Q: What is the target?

A: A SWIM zinc finger family protein from Bacillus, or possibly one domain of it.

Q: The target sequence is: MHISNFEDYIDDIILQRGYTYFQQGKIGTIQSVSQSVYKITVFGSTRYQVEVGLDSDDFITHTTCNCPYEYGIYCKHQVAAFYAVKES

The starting antibody Fv is: VH: QVQLVESGGGVVQPGRSLRLSCAASGFTLDNHNMHWVRQAPGKGLEWVALIRRGINAQYYADSVKGRFTISRDNSKNTVYLQVNTLRAEDTALYYCARFQFSEEEEEAELWYYWGQGTLVTVSS VL: QSVLTQPPSVSAAPGQMVTISCSGSSSNVGISDASWYQHLPGTAPKLLIYDNNKRPSGIPDRFSGSKSGTSVTLGITGLQTGDEADYYCGTVDFSSRTNVFGGGTKLTVL

Here is the predicted structure of the unmutated complex.
């Protein structure tokens, strides 16, 4: 999954919810922790931390979120973070 | 204290252009998302544009896309809205606004501020 | 016309309560958190509710919000003459990728 085409790989409902978070200003500081690893604060019911790792070709190599969502591969906070990283 | 002051409105003919300004004080613009919202006479509020903090990505309502341009000058602490190819339906009071969730609190809380608006009248 | 539908007006006497509805769709209210704004004549709009039901600091608890399916509702109890204003719901609409407001509701306190 590339940072430019992640929308093609994510369930439509989760994608839509993540986009609304991004558009509503629920993305805090994007911190570059190391080469191609980003930590993103996302404001949901509480403050959540999302991590997104990219390789040299901007493919997503890993992602995590500390939210309690367990029903799919990606939560809305990770989707919001993908939009924020893609735009940056 | 946070303050937003809009200016640059006026009476113009259809097809003309104006540049609206939003001077900010009490905070630095470069770390904040900034919006324009308008209200036509006898109508409701309409979101117009957003410029995001940092890289200055821009978003527009469909009604103004291609005609309006939002921008920011951090050295002047000012947000602009360039309003081109004005139409009668663009007649409105234009508000500048800041909407941002607080990063310094454990619980997310929305902080917001609005200016008092600047009036644009498109009339022949 | 807005994709968010509000009644054009509501009215009640001082001390009473009202509710103001905001009907959206699965592309906006159904997937996006909503806000409510009070707009008093001659002033800037004021945020009353965000994230469907949260009050910012300084908003009295007689203002409340709720969400059910694709609709949100603003509740106002203990009406005061100072509550006479226009009220707007707002959210993100995914179909258009824009922020949207409802058409507004004029509250008259009789």
């Amino acid at each position: 999954m590339h940072i430019s085409n992640f929308e093609d790989y994510i369930d439509d409902i989760i994608l839509q919810r993540g986009y609304t978070y991004f558009q509503q200003g629920k993305i805090g500081t994007i911190q570059s922790v190391s080469q191609s690893v980003y930590k993103i604060t996302v404001f949901g019911s509480t403050r959540y931390q999302v991590e997104v790792g990219l390789d040299s070709d901007d493919f997503i190599t890993h992602t995590t979120c500390n939210c309690p969502y367990e029903y799919g591969i990606y939560c809305k906070h990770q989707v919001a973070a993908f939009y924020a990283v893609k735009e940056s | 204290q946070v303050q937003l002051v809009e200016s640059g409105g006026g009476v113009v003919q259809p097809g003309r252009s104006l540049r609206l300004s939003c001077a900010a004080s009490g905070f630095t613009l470069d770390n904040h998302n900034m919006h324009w919202v308008r209200q036509a006479p006898g109508k409701g509020l309409e979101w117009v544009a957003l410029i995001r903090r940092g890289i200055n990505a821009q978003y527009y309502a469909d009604s103004v896309k291609g005609r309006f341009t939002i921008s920011r000058d951090n050295s002047k602490n000012t947000v602009y809205l360039q309003v081109n190819t004005l139409r009668a339906e663009d007649t409105a009071l234009y508000y500048c606004a800041r909407f941002q969730f607080s990063e310094e609190e454990e619980e997310a809380e929305l902080w917001y501020y609005w200016g008092q608006g600047t009036l644009v009248t498109v009339s022949s | 016309q807005s994709v968010l539908t509000q009644p054009p007006s509501v009215s009640a006497a001082p001390g009473q309560m009202v509710t103001i509805s905001c009907s959206g769709s699965s592309s906006n209210v159904g997937i996006s958190d909503a806000s409510w704004y009070q707009h008093l004549p001659g002033t800037a709009p004021k945020l009353l509710i965000y994230d469907n039901n949260k009050r910012p600091s300084g908003i009295p608890d007689r203002f409340s919000g709720s969400k059910s399916g694709t609709s949100v509702t603003l509740g106002i109890t203990g009406l005061q003459t100072g509550d006479e204003a226009d009220y707007y719901c707002g959210t993100v609409d995914f179909s258009s990728r824009t922020n949207v407001f409802g058409g507004g509701t004029k509250l008259t306190v009789l």

Where is the site?

A: It runs along a helix bearing Y19, T20, F22 and Q23, through the Q24–I27 loop, to strand residues G28, T29 and F43, with E7 and E87 nearby. Target residues have no prefix; H: and L: mark the antibody's heavy and light chains, each numbered sequentially. All structures and binding effects here are computed, not measured.

Q: Does H:Y59F+H:E103K push predicted affinity up or down?

A: Far down. In CDR-H2, H:Y59 rests on F22 and hydrogen-bonds to E87; in CDR-H3, H:E103 hydrogen-bonds to T29 and R47. The swaps remove a hydroxyl and reverse a charge, but the variant's pose is too uncertain to show what breaks.

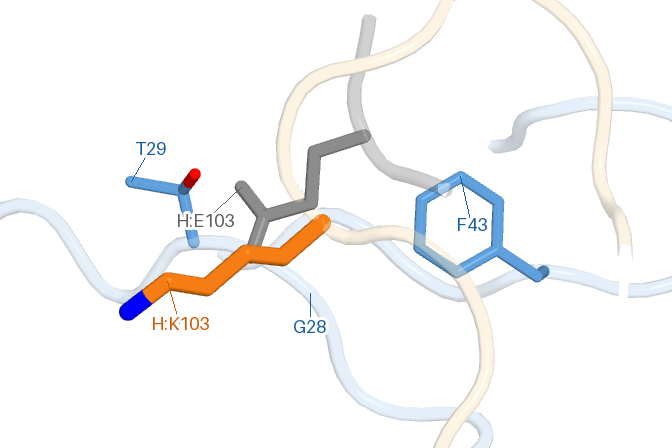
H:E103K beside G28, T29 and F43, with the old side chain gray, the new one orange and target residues blue. These views use one predicted model apiece and draw its polar contacts as dashes; only those that persist from model to model count as bonds in the text.

Q: True or false: L:T91Y+L:R97D boosts predicted affinity.

A: False; it drops sharply. In CDR-L3, L:T91 only grazes Q24, while L:R97 lies against Y19 and forms a salt bridge with E7. Aspartate could repel E7, though no reliable pose emerges to check this.

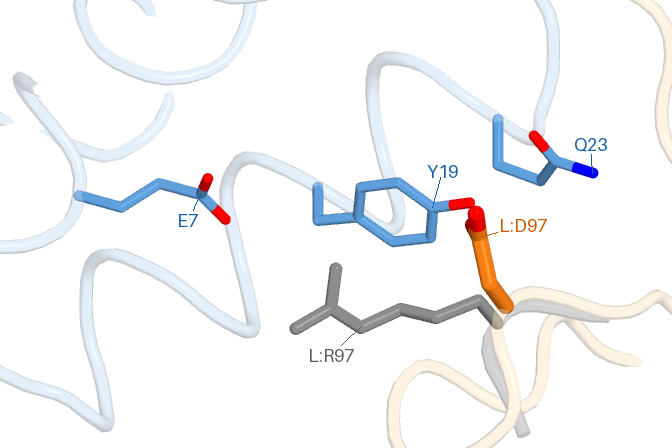
L:R97D near E7, Y19 and Q23, with the variant laid onto the earlier design's pose.

Q: If built, would L:V92S beat the starting design?

A: It is predicted to fall short. This CDR-L3 valine packs against T20, Q23 and Q24. Serine loses T20, suggesting that the spot needs some nonpolar bulk.

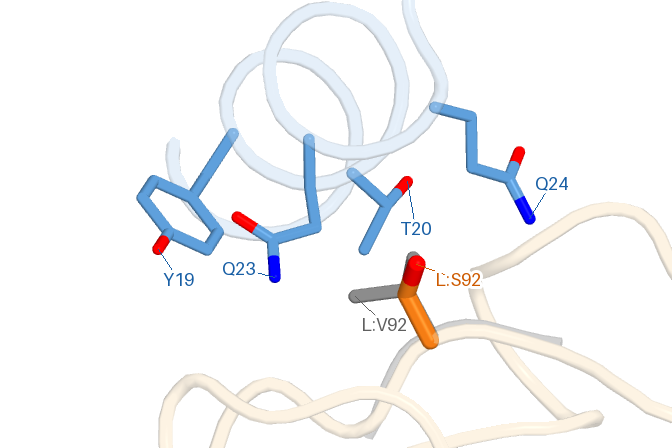
L:V92S beside Y19, T20, Q23 and Q24.

Q: How does L:I31V affect recognition of the target?

A: Predicted recognition improves, making this the current lead. The CDR-L1 residue keeps Q16 and R17, adds I13, and forms a backbone hydrogen bond to T20. A shorter side chain may let the loop settle closer.

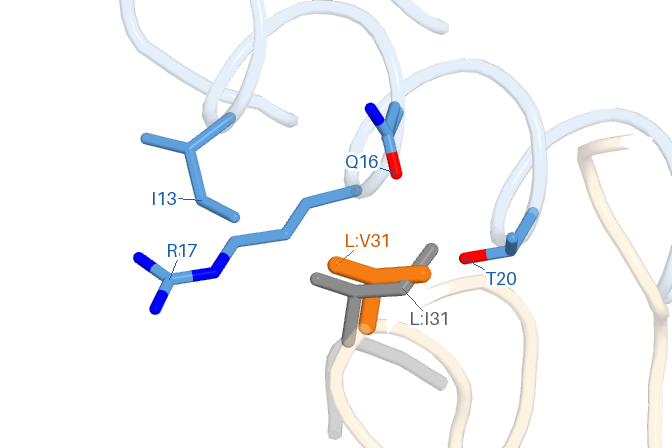
L:I31V beside I13, Q16, R17 and T20.

Q: Does H:I55V+L:N99Q move affinity up or down?

A: Up, in the prediction, so both swaps are kept. H:V55 in CDR-H2 covers E87 and S88 as isoleucine does. In CDR-L3, asparagine only brushes Q23, whereas the longer glutamine hydrogen-bonds to its backbone. H:R52 also gains a bond to Q23, while L:V31 loses I13. Better pairing with Q23 may help, but neither swap is isolated.

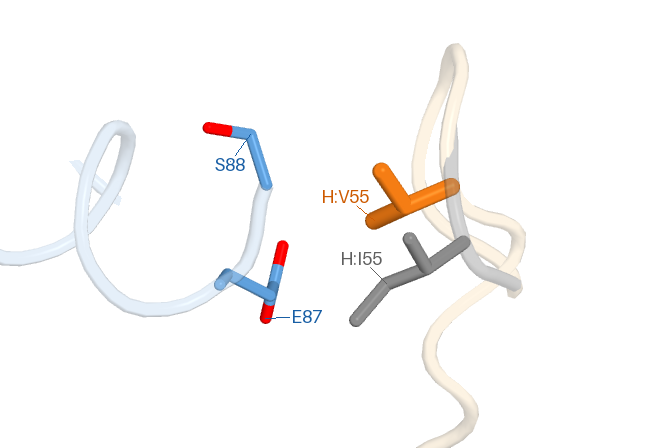
H:I55V beside E87 and S88.

Q: True or false: H:Y59F+H:F101L strengthens binding.

A: False; predicted binding is much weaker. H:F59 touches F22 but cannot hydrogen-bond to E87. In CDR-H3, H:F101 spans G25, K26 and F43 and bonds backbone to backbone with G25; leucine retains only F43. Either loss could matter.

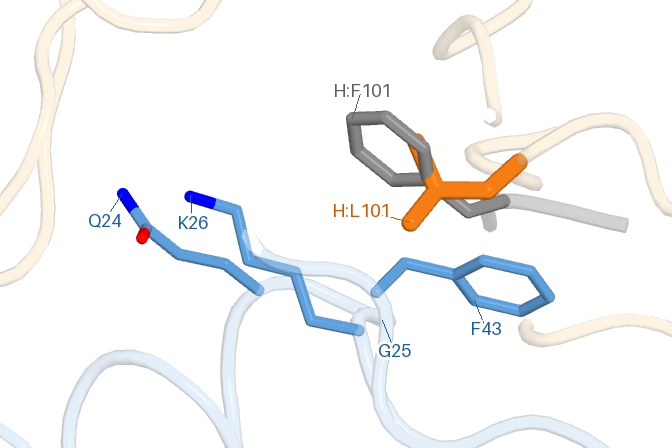
H:F101L beside Q24, G25, K26 and F43.

Q: Would H:V55I+L:V31I outdo the current lead?

A: Probably not; it is predicted to bind less well. With both isoleucines restored, H:I55 still covers E87 and S88, but L:I31 lacks the backbone bond to T20, and H:R52 loses its bond to Q23. This fits the earlier preference for L:V31.

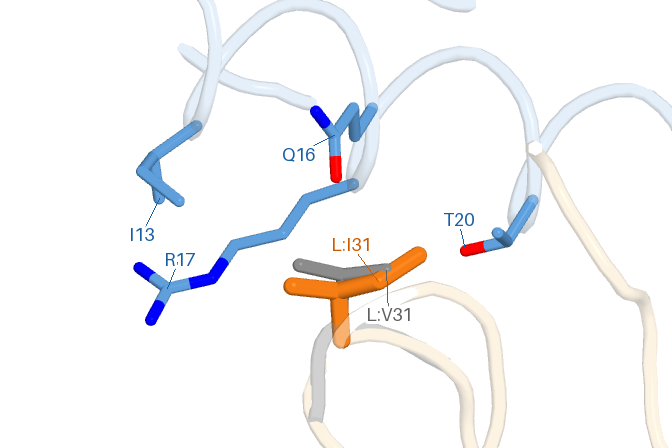
L:V31I beside I13, Q16, R17 and T20.

Q: What does H:R52Y+H:E106Q do to recognition?

A: It looks essentially the same in the model, so the lead stays. Tyrosine in CDR-H2 keeps arginine's contacts with F22 but gives up the Q23 bond and E87 salt bridge. In CDR-H3, H:E106 scarcely meets R47, whereas glutamine hydrogen-bonds to T46 and the R47 backbone. Gains and losses may cancel.

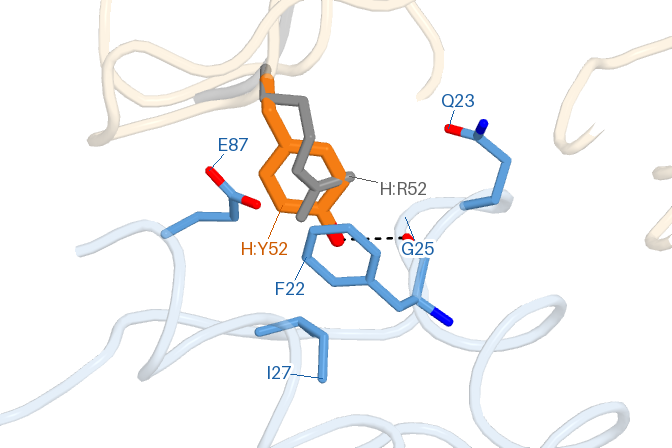
H:R52Y near F22, Q23 and E87.

Q: Up or down for L:F94W?

A: Neither, it seems; predicted affinity holds and the lead stays. The larger CDR-L3 ring adds L15 to Q16 and Y19, but L:R97 loses its salt bridge with E7, perhaps offsetting the extra packing.

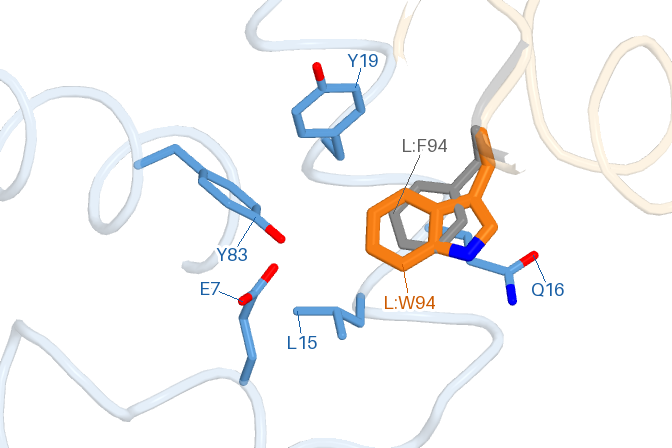
L:F94W near E7, L15, Q16 and Y19.

Q: True or false: H:R52I+H:A108P raises affinity.

A: True, predicted affinity rises, and this becomes the current lead. Isoleucine keeps only the packing on F22, shedding arginine's polar bonds. H:A108 in CDR-H3 has no stable contact by now, whereas proline meets F43, S45 and T46 and may stiffen the loop. H:Y59 trades its E87 bond for packing on F22. Added packing plausibly outweighs the lost bonds, though the swaps' shares are unknown.

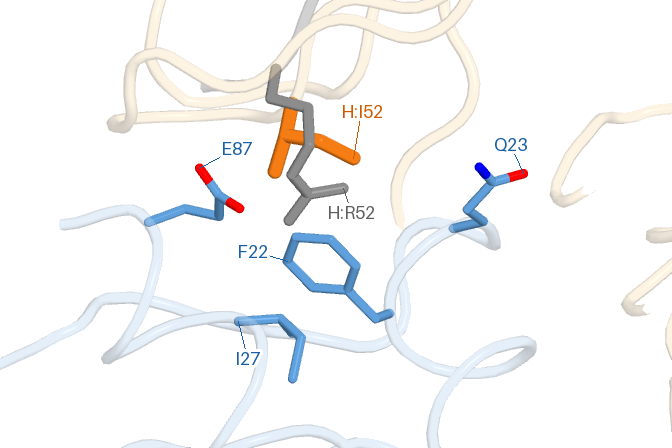
H:R52I near F22, Q23, I27 and E87.

Q: Would an antibody with H:F101G+H:P108F beat the current lead?

A: The prediction has it falling short. Neither new residue holds a steady contact, so both lose F43, and neighboring H:Q100 loses its bonds to the G25 and I27 backbones. An aromatic ring elsewhere in the loop apparently cannot replace this arrangement.

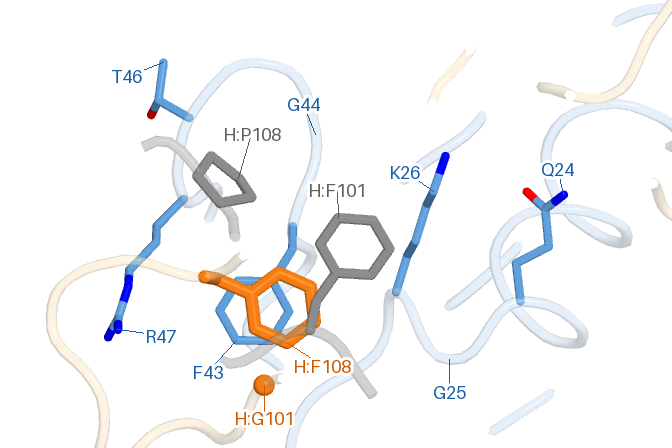
H:F101G+H:P108F near G25, K26, F43 and T46.

Q: How does recognition fare with H:F99Y+L:R97F?

A: It suffers badly in the model. H:F99 in CDR-H3 only skims G25, while tyrosine packs against Q24. L:F97 still rests on Y19 but loses the E7 salt bridge and the backbone bond to Y19. H:P108 also leaves F43 and S45, so the disturbance seems widespread.

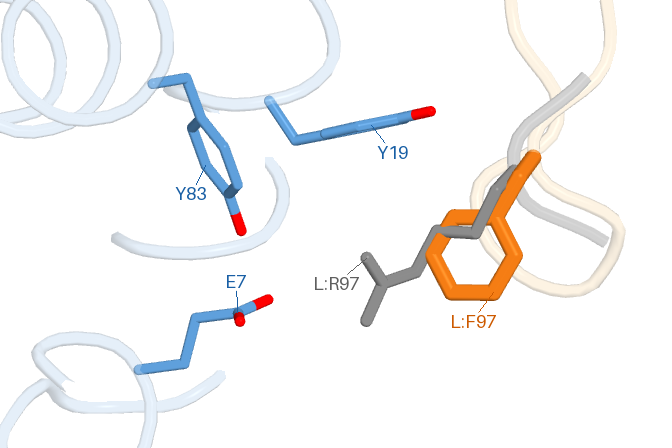
L:R97F near E7, Y19 and Y83.

Q: Which way does H:F101L+L:S32T push affinity?

A: Steeply down, by prediction. Leucine loses steady contact with G25, K26 and F43, and H:P108 again slips off F43. In CDR-L1, threonine keeps serine's packing on T20 but not its hydrogen bond to Q24. Both changes could contribute.

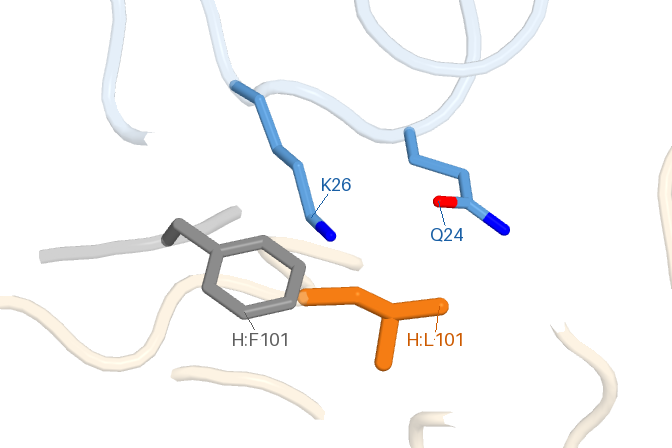
H:F101L near Q24 and K26, with the old binder laid onto the new pose.

Q: True or false: L:S32N alone improves affinity.

A: False; predicted affinity falls. Asparagine hydrogen-bonds to T20 instead of Q24, and adjacent L:V31 loses R17 and its own bond to T20. As with threonine, a larger side chain seems unable to reproduce serine's fit.

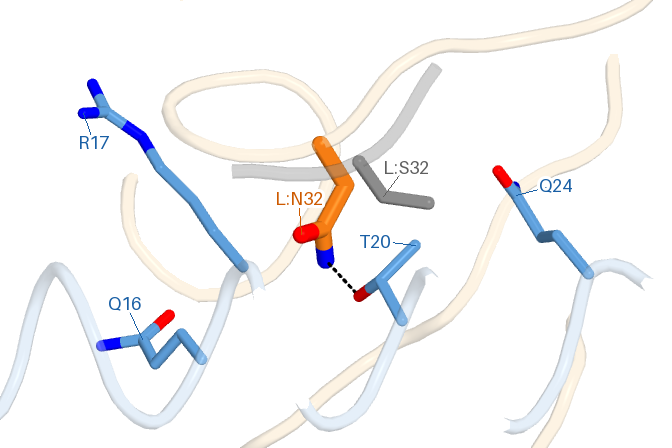
L:S32N beside Q16, R17, T20 and Q24.

Q: Would H:L50N+H:E107D bind better than the current lead?

A: Probably not; they are predicted to be even, and the lead stays. In CDR-H2, asparagine replaces leucine's packing on Q23 with a hydrogen bond, while L:R97 loses one to Q23. Neither acid at H:107 in CDR-H3 steadily touches the target. Q23 seems to accept either kind of partner at H:50.

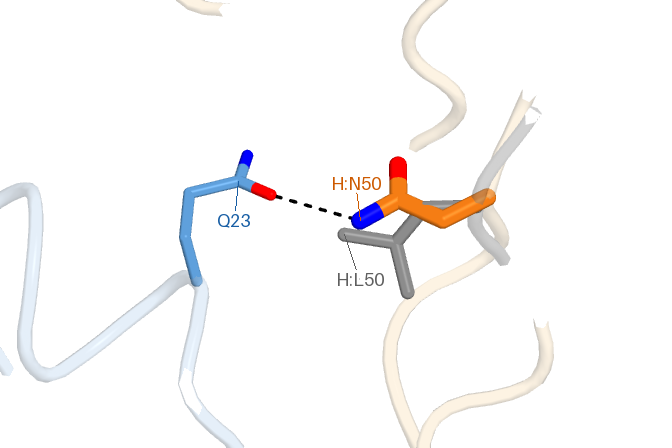
H:L50N beside Q23.

Q: What is the effect of L:S27D+L:R97I on recognition?

A: Predicted recognition is far poorer. Serine and aspartate at L:27 in CDR-L1 both just graze Q16. L:I97 keeps the packing on Y19 but loses the E7 salt bridge and backbone bonds to Y19 and Q23. Packing alone looks insufficient there, although the swaps are not separated.

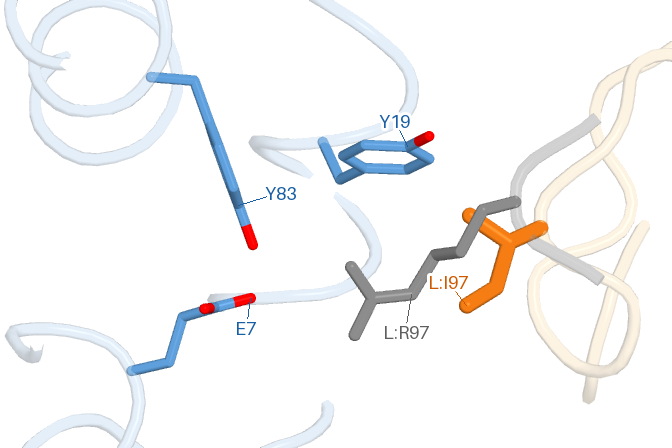
L:R97I near E7, Y19 and Y83.

Q: Does H:E103I send affinity up or down?

A: Down, in the model. Isoleucine keeps F43 and the backbone bond to R47, but loses G28 and the hydrogen bonds to T29's side chain and backbone. That strand probably needs a hydrogen-bond acceptor.

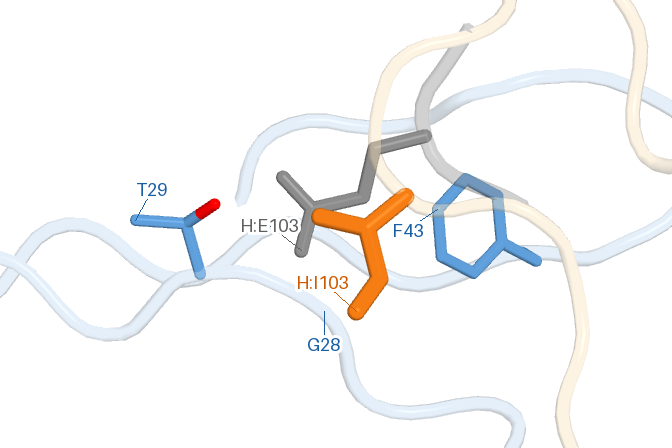
H:E103I beside G28, T29 and F43.

Q: True or false: H:F101Y+H:S102V boosts affinity.

A: False; predicted affinity stays level, and the lead stands. Tyrosine preserves phenylalanine's contacts and adds Q24, while H:102 only brushes F43 either way. H:E103 gains a salt bridge with R47 but loses G28 and the T29 backbone bond. Keeping a ring at H:101 seems to maintain the fit.

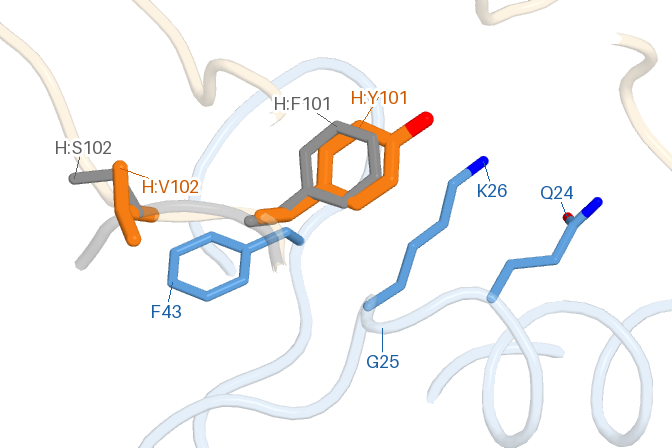
H:F101Y+H:S102V near Q24, G25, K26 and F43.

Q: Which design is best overall?

A: The one carrying H:R52I+H:I55V+H:A108P+L:I31V+L:N99Q, predicted to bind far better than the start, with a confidently modeled interface.

Its sequence is: VH: QVQLVESGGGVVQPGRSLRLSCAASGFTLDNHNMHWVRQAPGKGLEWVALIIRGVNAQYYADSVKGRFTISRDNSKNTVYLQVNTLRAEDTALYYCARFQFSEEEEEPELWYYWGQGTLVTVSS VL: QSVLTQPPSVSAAPGQMVTISCSGSSSNVGVSDASWYQHLPGTAPKLLIYDNNKRPSGIPDRFSGSKSGTSVTLGITGLQTGDEADYYCGTVDFSSRTQVFGGGTKLTVL

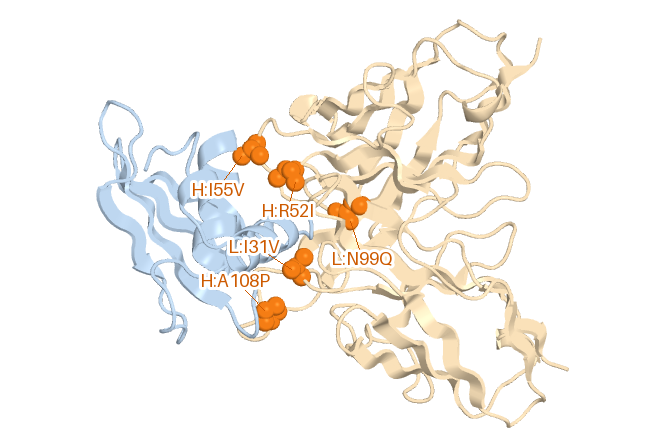
The whole final complex, with the target pale blue, the binder pale orange and side chains that differ from the start as orange spheres.

Q: What does this target want from a binder?

A: Around G25, K26 and F43, the predictions favor an aromatic ring at H:101, with proline at H:108 alongside and glutamate at H:103 to bond with T29. Along the helix, they favor valines at L:31 and L:92, a small serine at L:32 facing Q24, and arginine at L:97 against Y19 and E7. The best design also covers F22 with H:I52, bonds to Q23 with L:Q99, and pairs K26 with L:D33 and L:D51, though those aspartates are never varied. Salt bridging to E87 appears dispensable.

The predictions argue against enlarging L:32, putting serine at L:92 or making H:103 nonpolar. Every variant lacking the H:101 ring or L:R97 is also predicted to bind worse, although each carries a second swap.